Nanobody substitutions against a putative surface-exposed lipoprotein

The target is the Ltp-like helix-turn-helix region of a putative host cell surface-exposed lipoprotein from the Terrabacteria group: METEVKEEDTIPREYKAALQKAASYAENMYMSKAAIYDQLVSEYGEGFPPEAAQYAIDNIEWNWKENALKKAQSYAETMSMSDSSIYEQLVSEHGEKFTPEEAQYAIDNLK

The starting nanobody is: QVQLQESGGGLVQAGGSLRLSCAASGNIFRIDIMGWYRQAPGKEREFVAAITLFGNTNYADSVKGRFTISRDNAKNTVYLQMNSLKPEDTAVYYCASDFGIYWGQGTQVTVSS

A model of the two together, with the target as the first chain:
């Protein structure tokens, strides 16, 4: 009996592509995990099947708190927003979609 | 993958108005912040205005009260209404998204006396 299946050989191409795109968005656009999912599945974005996008989100490893901080710094520098307004922008379902924990980390470390 | 295209620049007399547009295209679901910067010959690029997806705005002090930024989220398009134009507003105006990750090619605005 096989003790392990070689996952890279059995993973569909679109799943691997979605994961690569997720990493690019996290690195280059400082996006939240939830916003990356939206970008991956949207017909106006990457157009991946939901299962490929879910695989990407389930397998990506990233410092989401640090992304929230980078976004907060950008809002503070460019928009002169208060900490409370930045927090709201970070957590909003119609905004950056960071978790409250990630957004609070960003506010606590904003310089 | 994101492309920004400015339009609406041109020659205008002092006191006049122009409306700049910037359309975003490419594989994009949402652009959280869009803005305008400008660069006069021999000067550094400077901030003009920015607007978030939900309508929060910021303006450089030099343009407050004269310029208005707005956006049409359905079109991923940002606008800059420039009123009471002065010769010192003469510059190449650049559209930027996501705090300067993507930039347009620029559109020339020239304000004559």
């Amino acid at each position: 009996m096989e003790t392990e299946v070689k996952e890279e050989d059995t993973i569909p191409r679109e799943y691997k592509a979605a994961l690569q795109k997720a990493a690019s968005y996290a690195e280059n656009m400082y996006m939240s995990k939830a916003a990356i999912y939206d970008q991956l599945v949207s017909e106006y974005g990457e157009g991946f099947p939901p299962e490929a996008a879910q695989y990407a989100i389930d397998n990506i490893e990233w410092n989401w708190k640090e992304n929230a901080l980078k976004k907060a710094q950008s809002y503070a520098e460019t928009m002169s927003m208060s900490d409370s307004s930045i927090y709201e922008q970070l957590v909003s379902e119609h905004g950056e979609k960071f978790t409250p924990e990630e957004a609070q980390y960003a506010i606590d470390n904003l310089k | 993958q994101v492309q920004l295209q400015e339009s609406g620049g041109g020659l205008v007399q002092a006191g006049g108005s122009l409306r700049l547009s910037c359309a975003a295209s490419g594989n994009i679901f949402r652009i959280d912040i869009m803005g305008w910067y400008r660069q006069a010959p021999g000067k550094e690029r400077e901030f003009v205005a920015a607007i978030t997806l939900f309508g929060n705005t910021n303006y450089a002090d030099s343009v407050k009260g004269r310029f208005t930024i707005s956006r049409d989220n359905a079109k991923n398009t940002v606008y800059l209404q420039m009123n009471s134009l002065k010769p010192e507003d003469t510059a190449v105006y650049y559209c930027a998204s996501d705090f300067g990750i993507y930039w347009g090619q620029g559109t020339q605005v020239t304000v004559s006396s």

The target site includes helical stretches around Met29, Asp38, Tyr75 and Gln89, and loops around Tyr44, Ser80 and Glu96. Numbering is sequential along each chain, rather than by an antibody scheme. All structures and binding effects here are computed, not measured. Each candidate changes the nanobody and is compared with the working design, the best so far.

The first candidate changes threonine 52 to lysine and leucine 53 to lysine in CDR2. Thr52 rests on target Tyr75 and Met79, while Leu53 grazes target His94. Predicted binding is weaker, and no reliable pose emerges. A long, charged side chain may suit the Tyr75 and Met79 surface poorly, but the two effects cannot be separated.

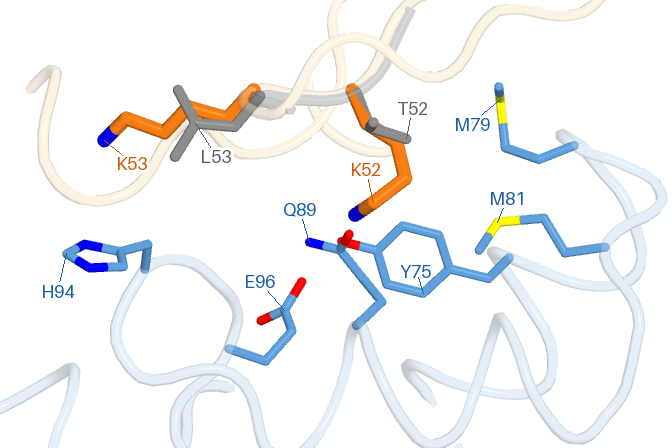
Lysines 52 and 53, overlaid on the earlier pose near target Tyr75, Met79 and His94, with old side chains gray, new ones orange and target residues blue. Here and below, any dashes link polar atoms that lie close in one sampled model; some don't hold up in repeat predictions, and the text doesn't count them.

Next, isoleucine 28 to leucine in CDR1 accompanies leucine 53 to lysine. Ile28 forms a backbone hydrogen bond with target Tyr44, and Leu53 only brushes target His94. This candidate is predicted to bind worse, with its placement uncertain. Lys53 is common to both losses, though never tested alone.

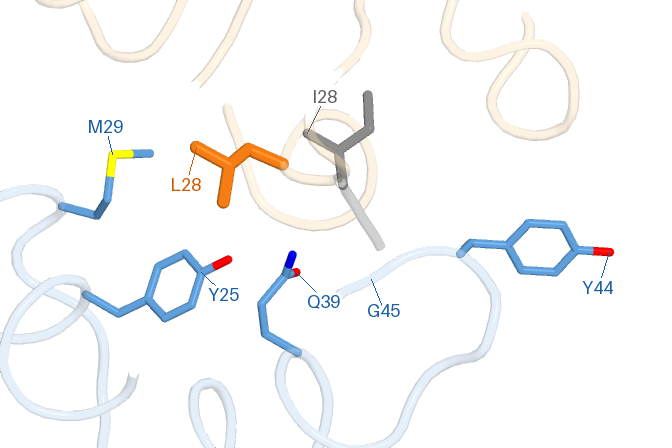
Isoleucine 28 to leucine near target Tyr25, Met29 and Tyr44.

Another candidate combines aspartate 32 to glutamate in CDR1 with asparagine 58 to tyrosine in CDR2. Asp32 lies against the like-charged target Glu96. Asn58 touches target Met79 and hydrogen bonds to the Thr78 backbone. The pair comes out behind in the prediction and lacks a dependable pose. Glutamate keeps the possible repulsion, and tyrosine may be unable to preserve the hydrogen bond.

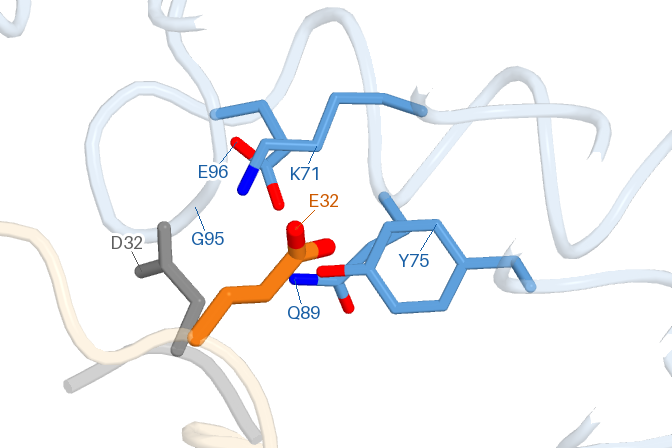
Aspartate 32 to glutamate, overlaid on the earlier pose near target Lys71 and Glu96.

Phenylalanine 29 to serine in CDR1 is tried with phenylalanine 99 to tyrosine in CDR3. Phe29 packs against target Asp38, Gln39 and Ser42, its backbone bonding to Gln39. Phe99 covers target Ser74, Tyr75 and Thr78. The modelled interaction gets weaker, and the binding geometry is unresolved. Both substitutions make a packing side chain more polar, which could cost buried hydrophobic surface.

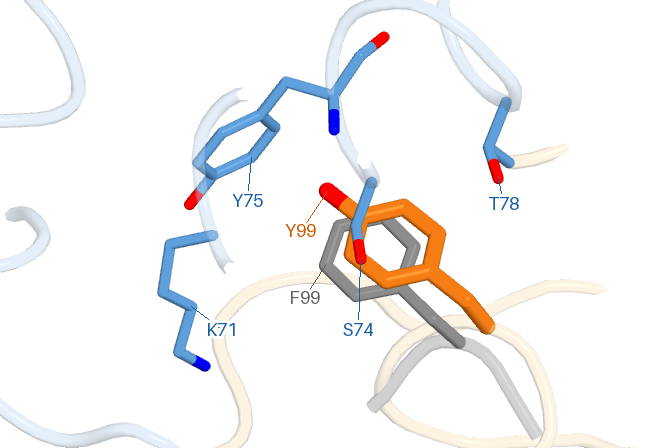
Phenylalanine 99 to tyrosine beside target Ser74, Tyr75 and Thr78.

Leucine 53 to arginine comes with aspartate 98 to leucine in CDR3. Leu53 has only its glancing contact with target His94, and Asp98 leans on target Met29. Predicted binding is weaker. The model cannot place this nanobody with confidence, so no contacts explain the loss.

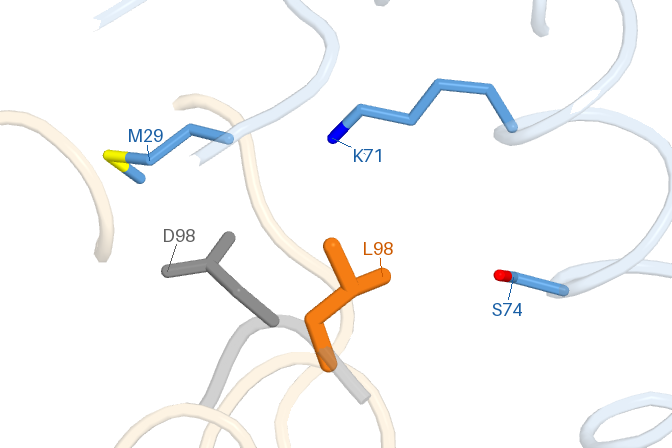
Aspartate 98 to leucine, overlaid on the earlier pose near target Met29, Lys71 and Ser74.

The next candidate changes phenylalanine 29 to isoleucine and, in CDR3, isoleucine 101 to arginine. Phe29 sits on target Asp38, Gln39 and Ser42, whereas Ile101 hardly reaches target Asn28 and Met29. The modelled interaction gets stronger, and both substitutions enter the working design.

Ile29 keeps the old contacts and adds target Tyr44. Arg101 lies along target Asn28 and Met29 and hydrogen bonds to the Asn28 backbone. Binder Ile28 trades its backbone bond for packing against target Tyr25 and Met29, while binder Asp98 and Tyr102 draw away from Met29. A closer CDR1 fit, arginine's longer reach or both could explain the gain.

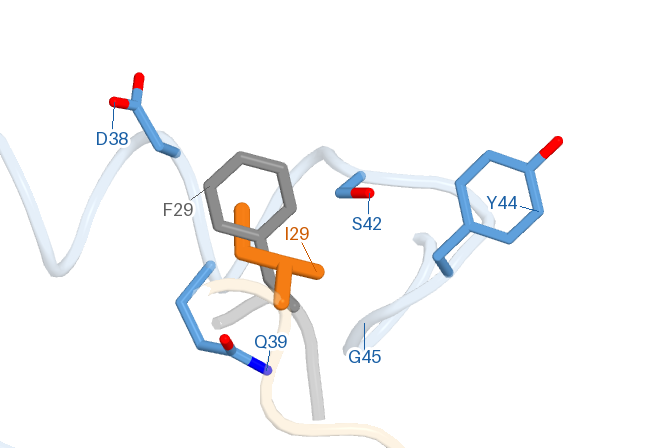
Phenylalanine 29 to isoleucine among target Asp38, Gln39, Ser42 and Tyr44.

Phenylalanine 54 to leucine is tested alone. In the working design, this CDR2 ring contacts target Glu88, Gln89, Ser92 and His94. The candidate is predicted to bind better, so Leu54 is kept. It touches the same residues, and binder Asn56 now meets target Met81. The smaller side chain may let the loop settle closer.

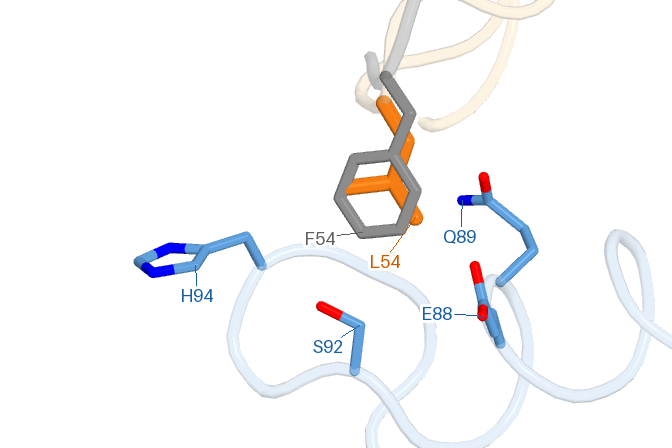
Phenylalanine 54 to leucine against target Glu88, Gln89, Ser92 and His94.

Asparagine 56 to tyrosine then replaces the CDR2 residue touching target Met81. It comes out far behind in the prediction, without a trustworthy pose. The ring may be hard to accommodate with its present neighbors, but there are no contacts to confirm this.

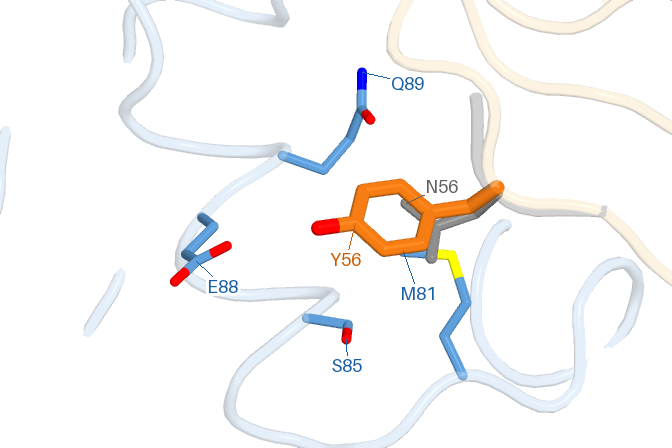
Asparagine 56 to tyrosine, overlaid on the earlier pose near target Met81, Ser85 and Glu88.

Aspartate 32 to serine is paired with phenylalanine 99 to aspartate. Asp32 now forms a salt bridge with target Lys71 while still lying against Glu96, and Phe99 covers target Ser74, Tyr75 and Thr78. Predicted binding is much weaker, and no clear placement is found. The pair removes a salt bridge and swaps a packed ring for a charge, and either could be costly.

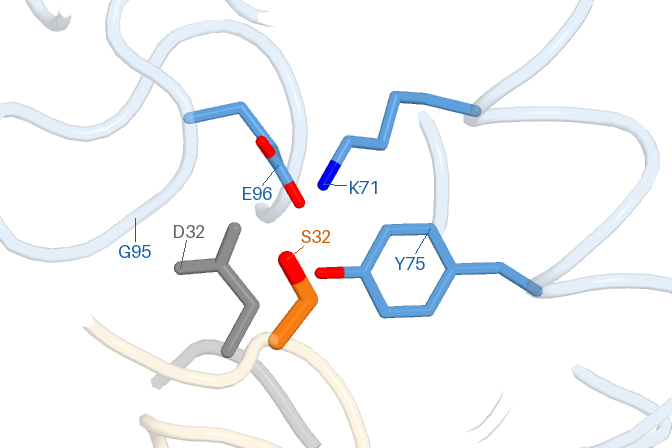
Aspartate 32 to serine, overlaid on the earlier pose near target Lys71, Tyr75 and Glu96.

Aspartate 32 to serine is also tried alone, removing the carboxylate between target Lys71 and Glu96. The modelled interaction again gets much weaker, with the pose in doubt. In this version of the nanobody, the salt bridge may be worth more than relief from the nearby like charge.

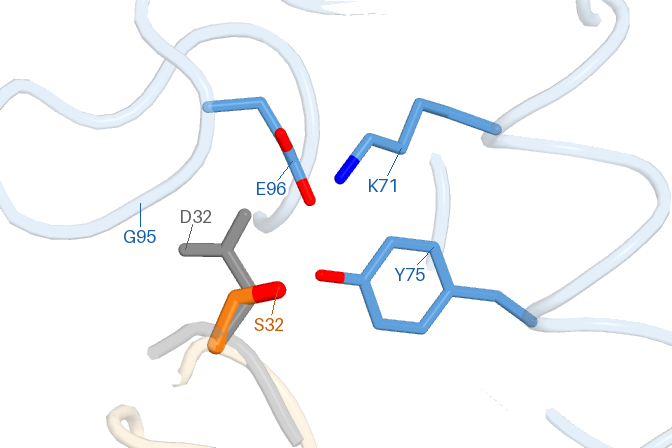
Aspartate 32 to serine alone, overlaid on the earlier pose near target Lys71 and Glu96.

Threonine 52 to isoleucine joins phenylalanine 99 to tyrosine. Thr52 contacts target Tyr75 and Met79, and Phe99 contacts target Ser74, Tyr75 and Thr78. This candidate is predicted to bind far worse. Ile52 adds target Met81, but Tyr99 leaves its patch to hydrogen bond with target Glu77. Binder Ile33 shifts to target Ser74 and Tyr75, and both it and binder Ala50 lose Met79. The new contacts apparently do not repay the disturbed central packing.

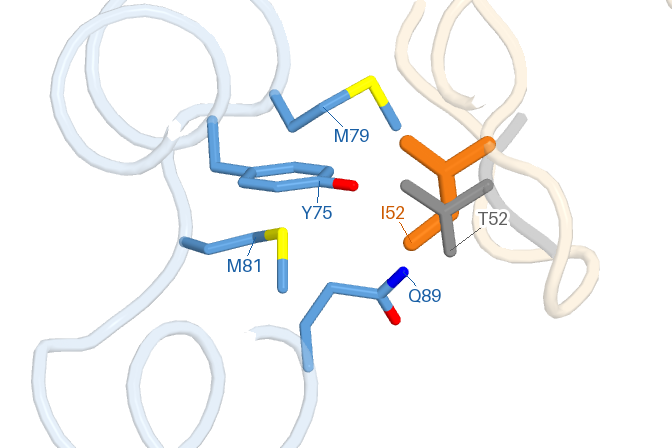
Threonine 52 to isoleucine near target Tyr75, Met79 and Met81.

Leucine 54 to phenylalanine, a reversal, comes with aspartate 98 to serine. Leu54 contacts target Glu88, Gln89, Ser92 and His94, while Asp98 just skims target Met29. The prediction puts this candidate far behind. Ser98 remains marginal, and Phe54 misses Glu88. Binder Arg101 gains a hydrogen bond to target Tyr30, but binder Ala50, Asn56 and Phe99 lose target Met79, Met81 and Tyr75, respectively. This fits the earlier preference for leucine, although serine may contribute.

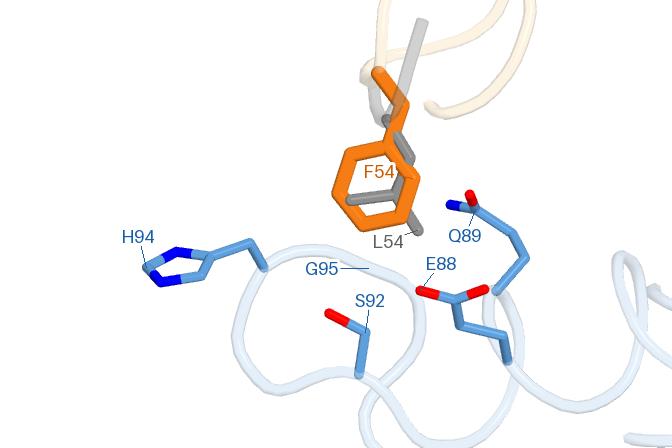
Leucine 54 to phenylalanine near target Glu88, Gln89, Ser92 and His94.

Arginine 30 to asparagine in CDR1 is combined with phenylalanine 99 to leucine. Arg30 makes a salt bridge with target Asp38 and a hydrogen bond to the Gly95 backbone, despite nearby Lys97. Phe99 lies across target Ser74, Tyr75 and Thr78. Predicted binding is far weaker. Asn30 makes no lasting contact, and Leu99 keeps Ser74 and Thr78 but loses Tyr75. Asparagine probably lacks the reach and charge to link the two target segments, and leucine may cover too little.

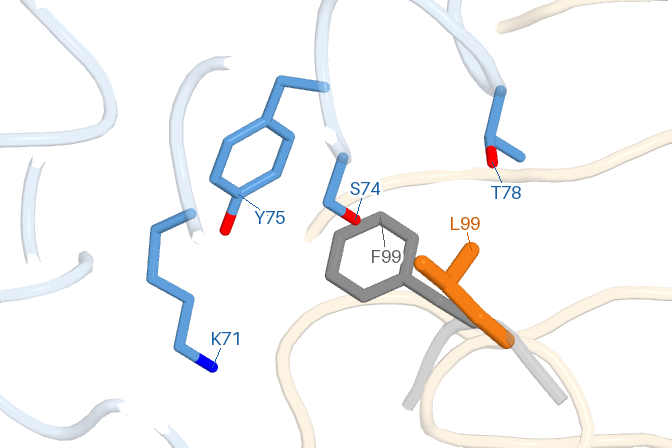
Phenylalanine 99 to leucine beside target Ser74, Tyr75 and Thr78.

On its own, phenylalanine 99 to tyrosine adds just a hydroxyl to the ring on target Ser74, Tyr75 and Thr78. The candidate is predicted to bind worse. Tyr99 abandons that patch for target Tyr30, suggesting that the hydroxyl does not fit where the plain ring sits.

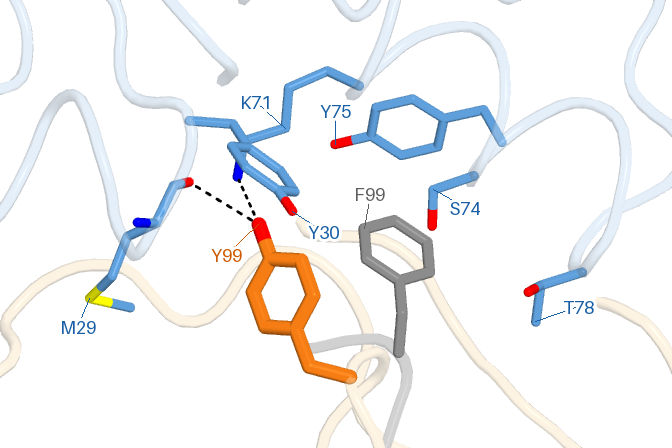
Phenylalanine 99 to tyrosine with target Tyr30, Ser74, Tyr75 and Thr78.

Asparagine 56 to tyrosine returns, now with asparagine 58 to lysine. Asn56 touches target Met81, and Asn58 contacts target Met79 and bonds to the Thr78 backbone. The pair comes out ahead in the prediction and is carried forward.

Tyr56 packs against target Met81, Ser85 and Glu88, hydrogen bonding to Glu88. Lys58 keeps target Met79 and shifts the hydrogen bond to Ser80. Since Tyr56 alone fell far behind, the flexible lysine may let the ring find this fit. Lys58 is not tested separately.

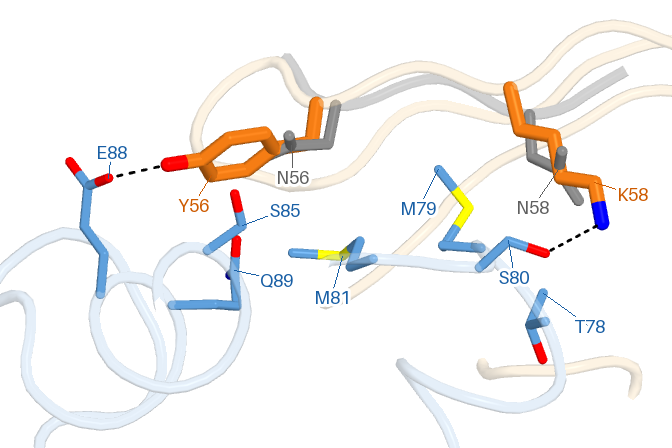
Asparagine 56 to tyrosine and asparagine 58 to lysine along target Met79, Ser80, Met81 and Glu88.

Aspartate 32 to serine is now combined with leucine 53 to arginine. Asp32 still pairs with target Lys71 near Glu96, and Leu53 lightly touches target Gln89, His94 and Gly95. Predicted binding is stronger, and the working design takes both substitutions.

Ser32 hydrogen bonds to target Lys71 and Glu96, and Arg53 to the target His94 backbone. Binder Arg30 adds a bond to the target Glu93 backbone, and binder Thr52 reaches target Gln89. Arginine may secure this acidic loop so that serine can bridge the opposite charges. Both substitutions appeared in earlier losses, so the gain probably depends on their pairing or on the altered CDR2.

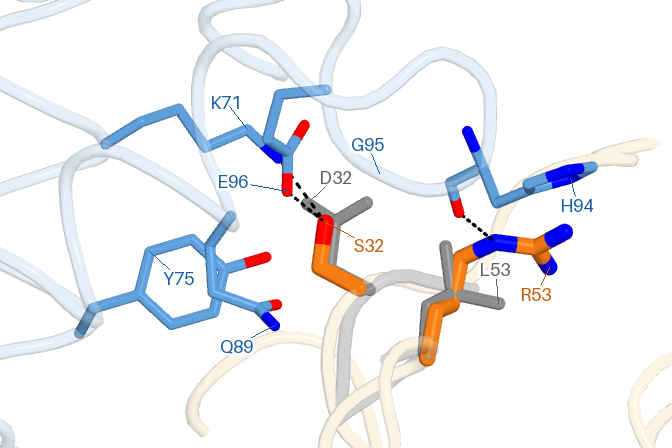
Aspartate 32 to serine and leucine 53 to arginine near target Lys71, His94 and Glu96.

This is the best design overall, with a confidently modelled interface and much stronger predicted binding than the start: QVQLQESGGGLVQAGGSLRLSCAASGNIIRISIMGWYRQAPGKEREFVAAITRLGYTKYADSVKGRFTISRDNAKNTVYLQMNSLKPEDTAVYYCASDFGRYWGQGTQVTVSS

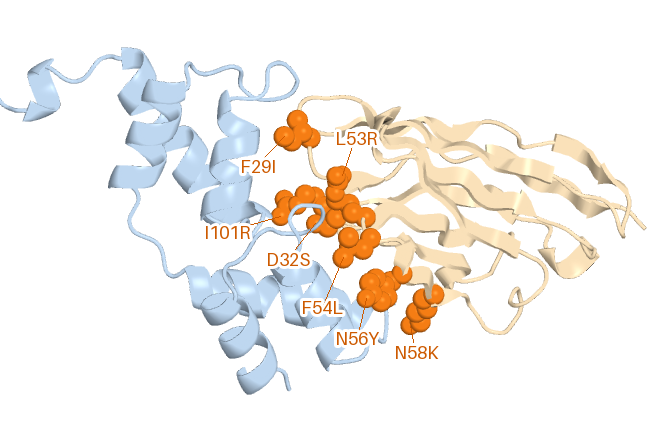
The final complex, with the target pale blue, the binder pale orange and side chains that differ from the start as orange spheres.

The predictions favor a binder that covers target Ser74, Tyr75, Thr78 and Met79, using Phe99 with Ile33, Ala50 and Thr52. They favor leucine over phenylalanine at binder position 54, against target Glu88, Gln89, Ser92 and His94. In CDR1, Ile29 supplies hydrophobic packing near target Gln39 and Tyr44, and Arg30 supplies the length and charge to join target Asp38 to the Gly95 loop.

Around this core, the predictions favor substitutions kept in pairs: Ile29 with the long, hydrogen-bonding Arg101, aromatic Tyr56 with flexible Lys58, and small, polar Ser32 with Arg53. They argue against introducing Ser32 or Tyr56 alone, and against tyrosine at binder position 99. Shortening Arg30, replacing Thr52, or using Lys53, Leu99 or Asp99 also looks unfavorable, though that evidence comes only from combined substitutions.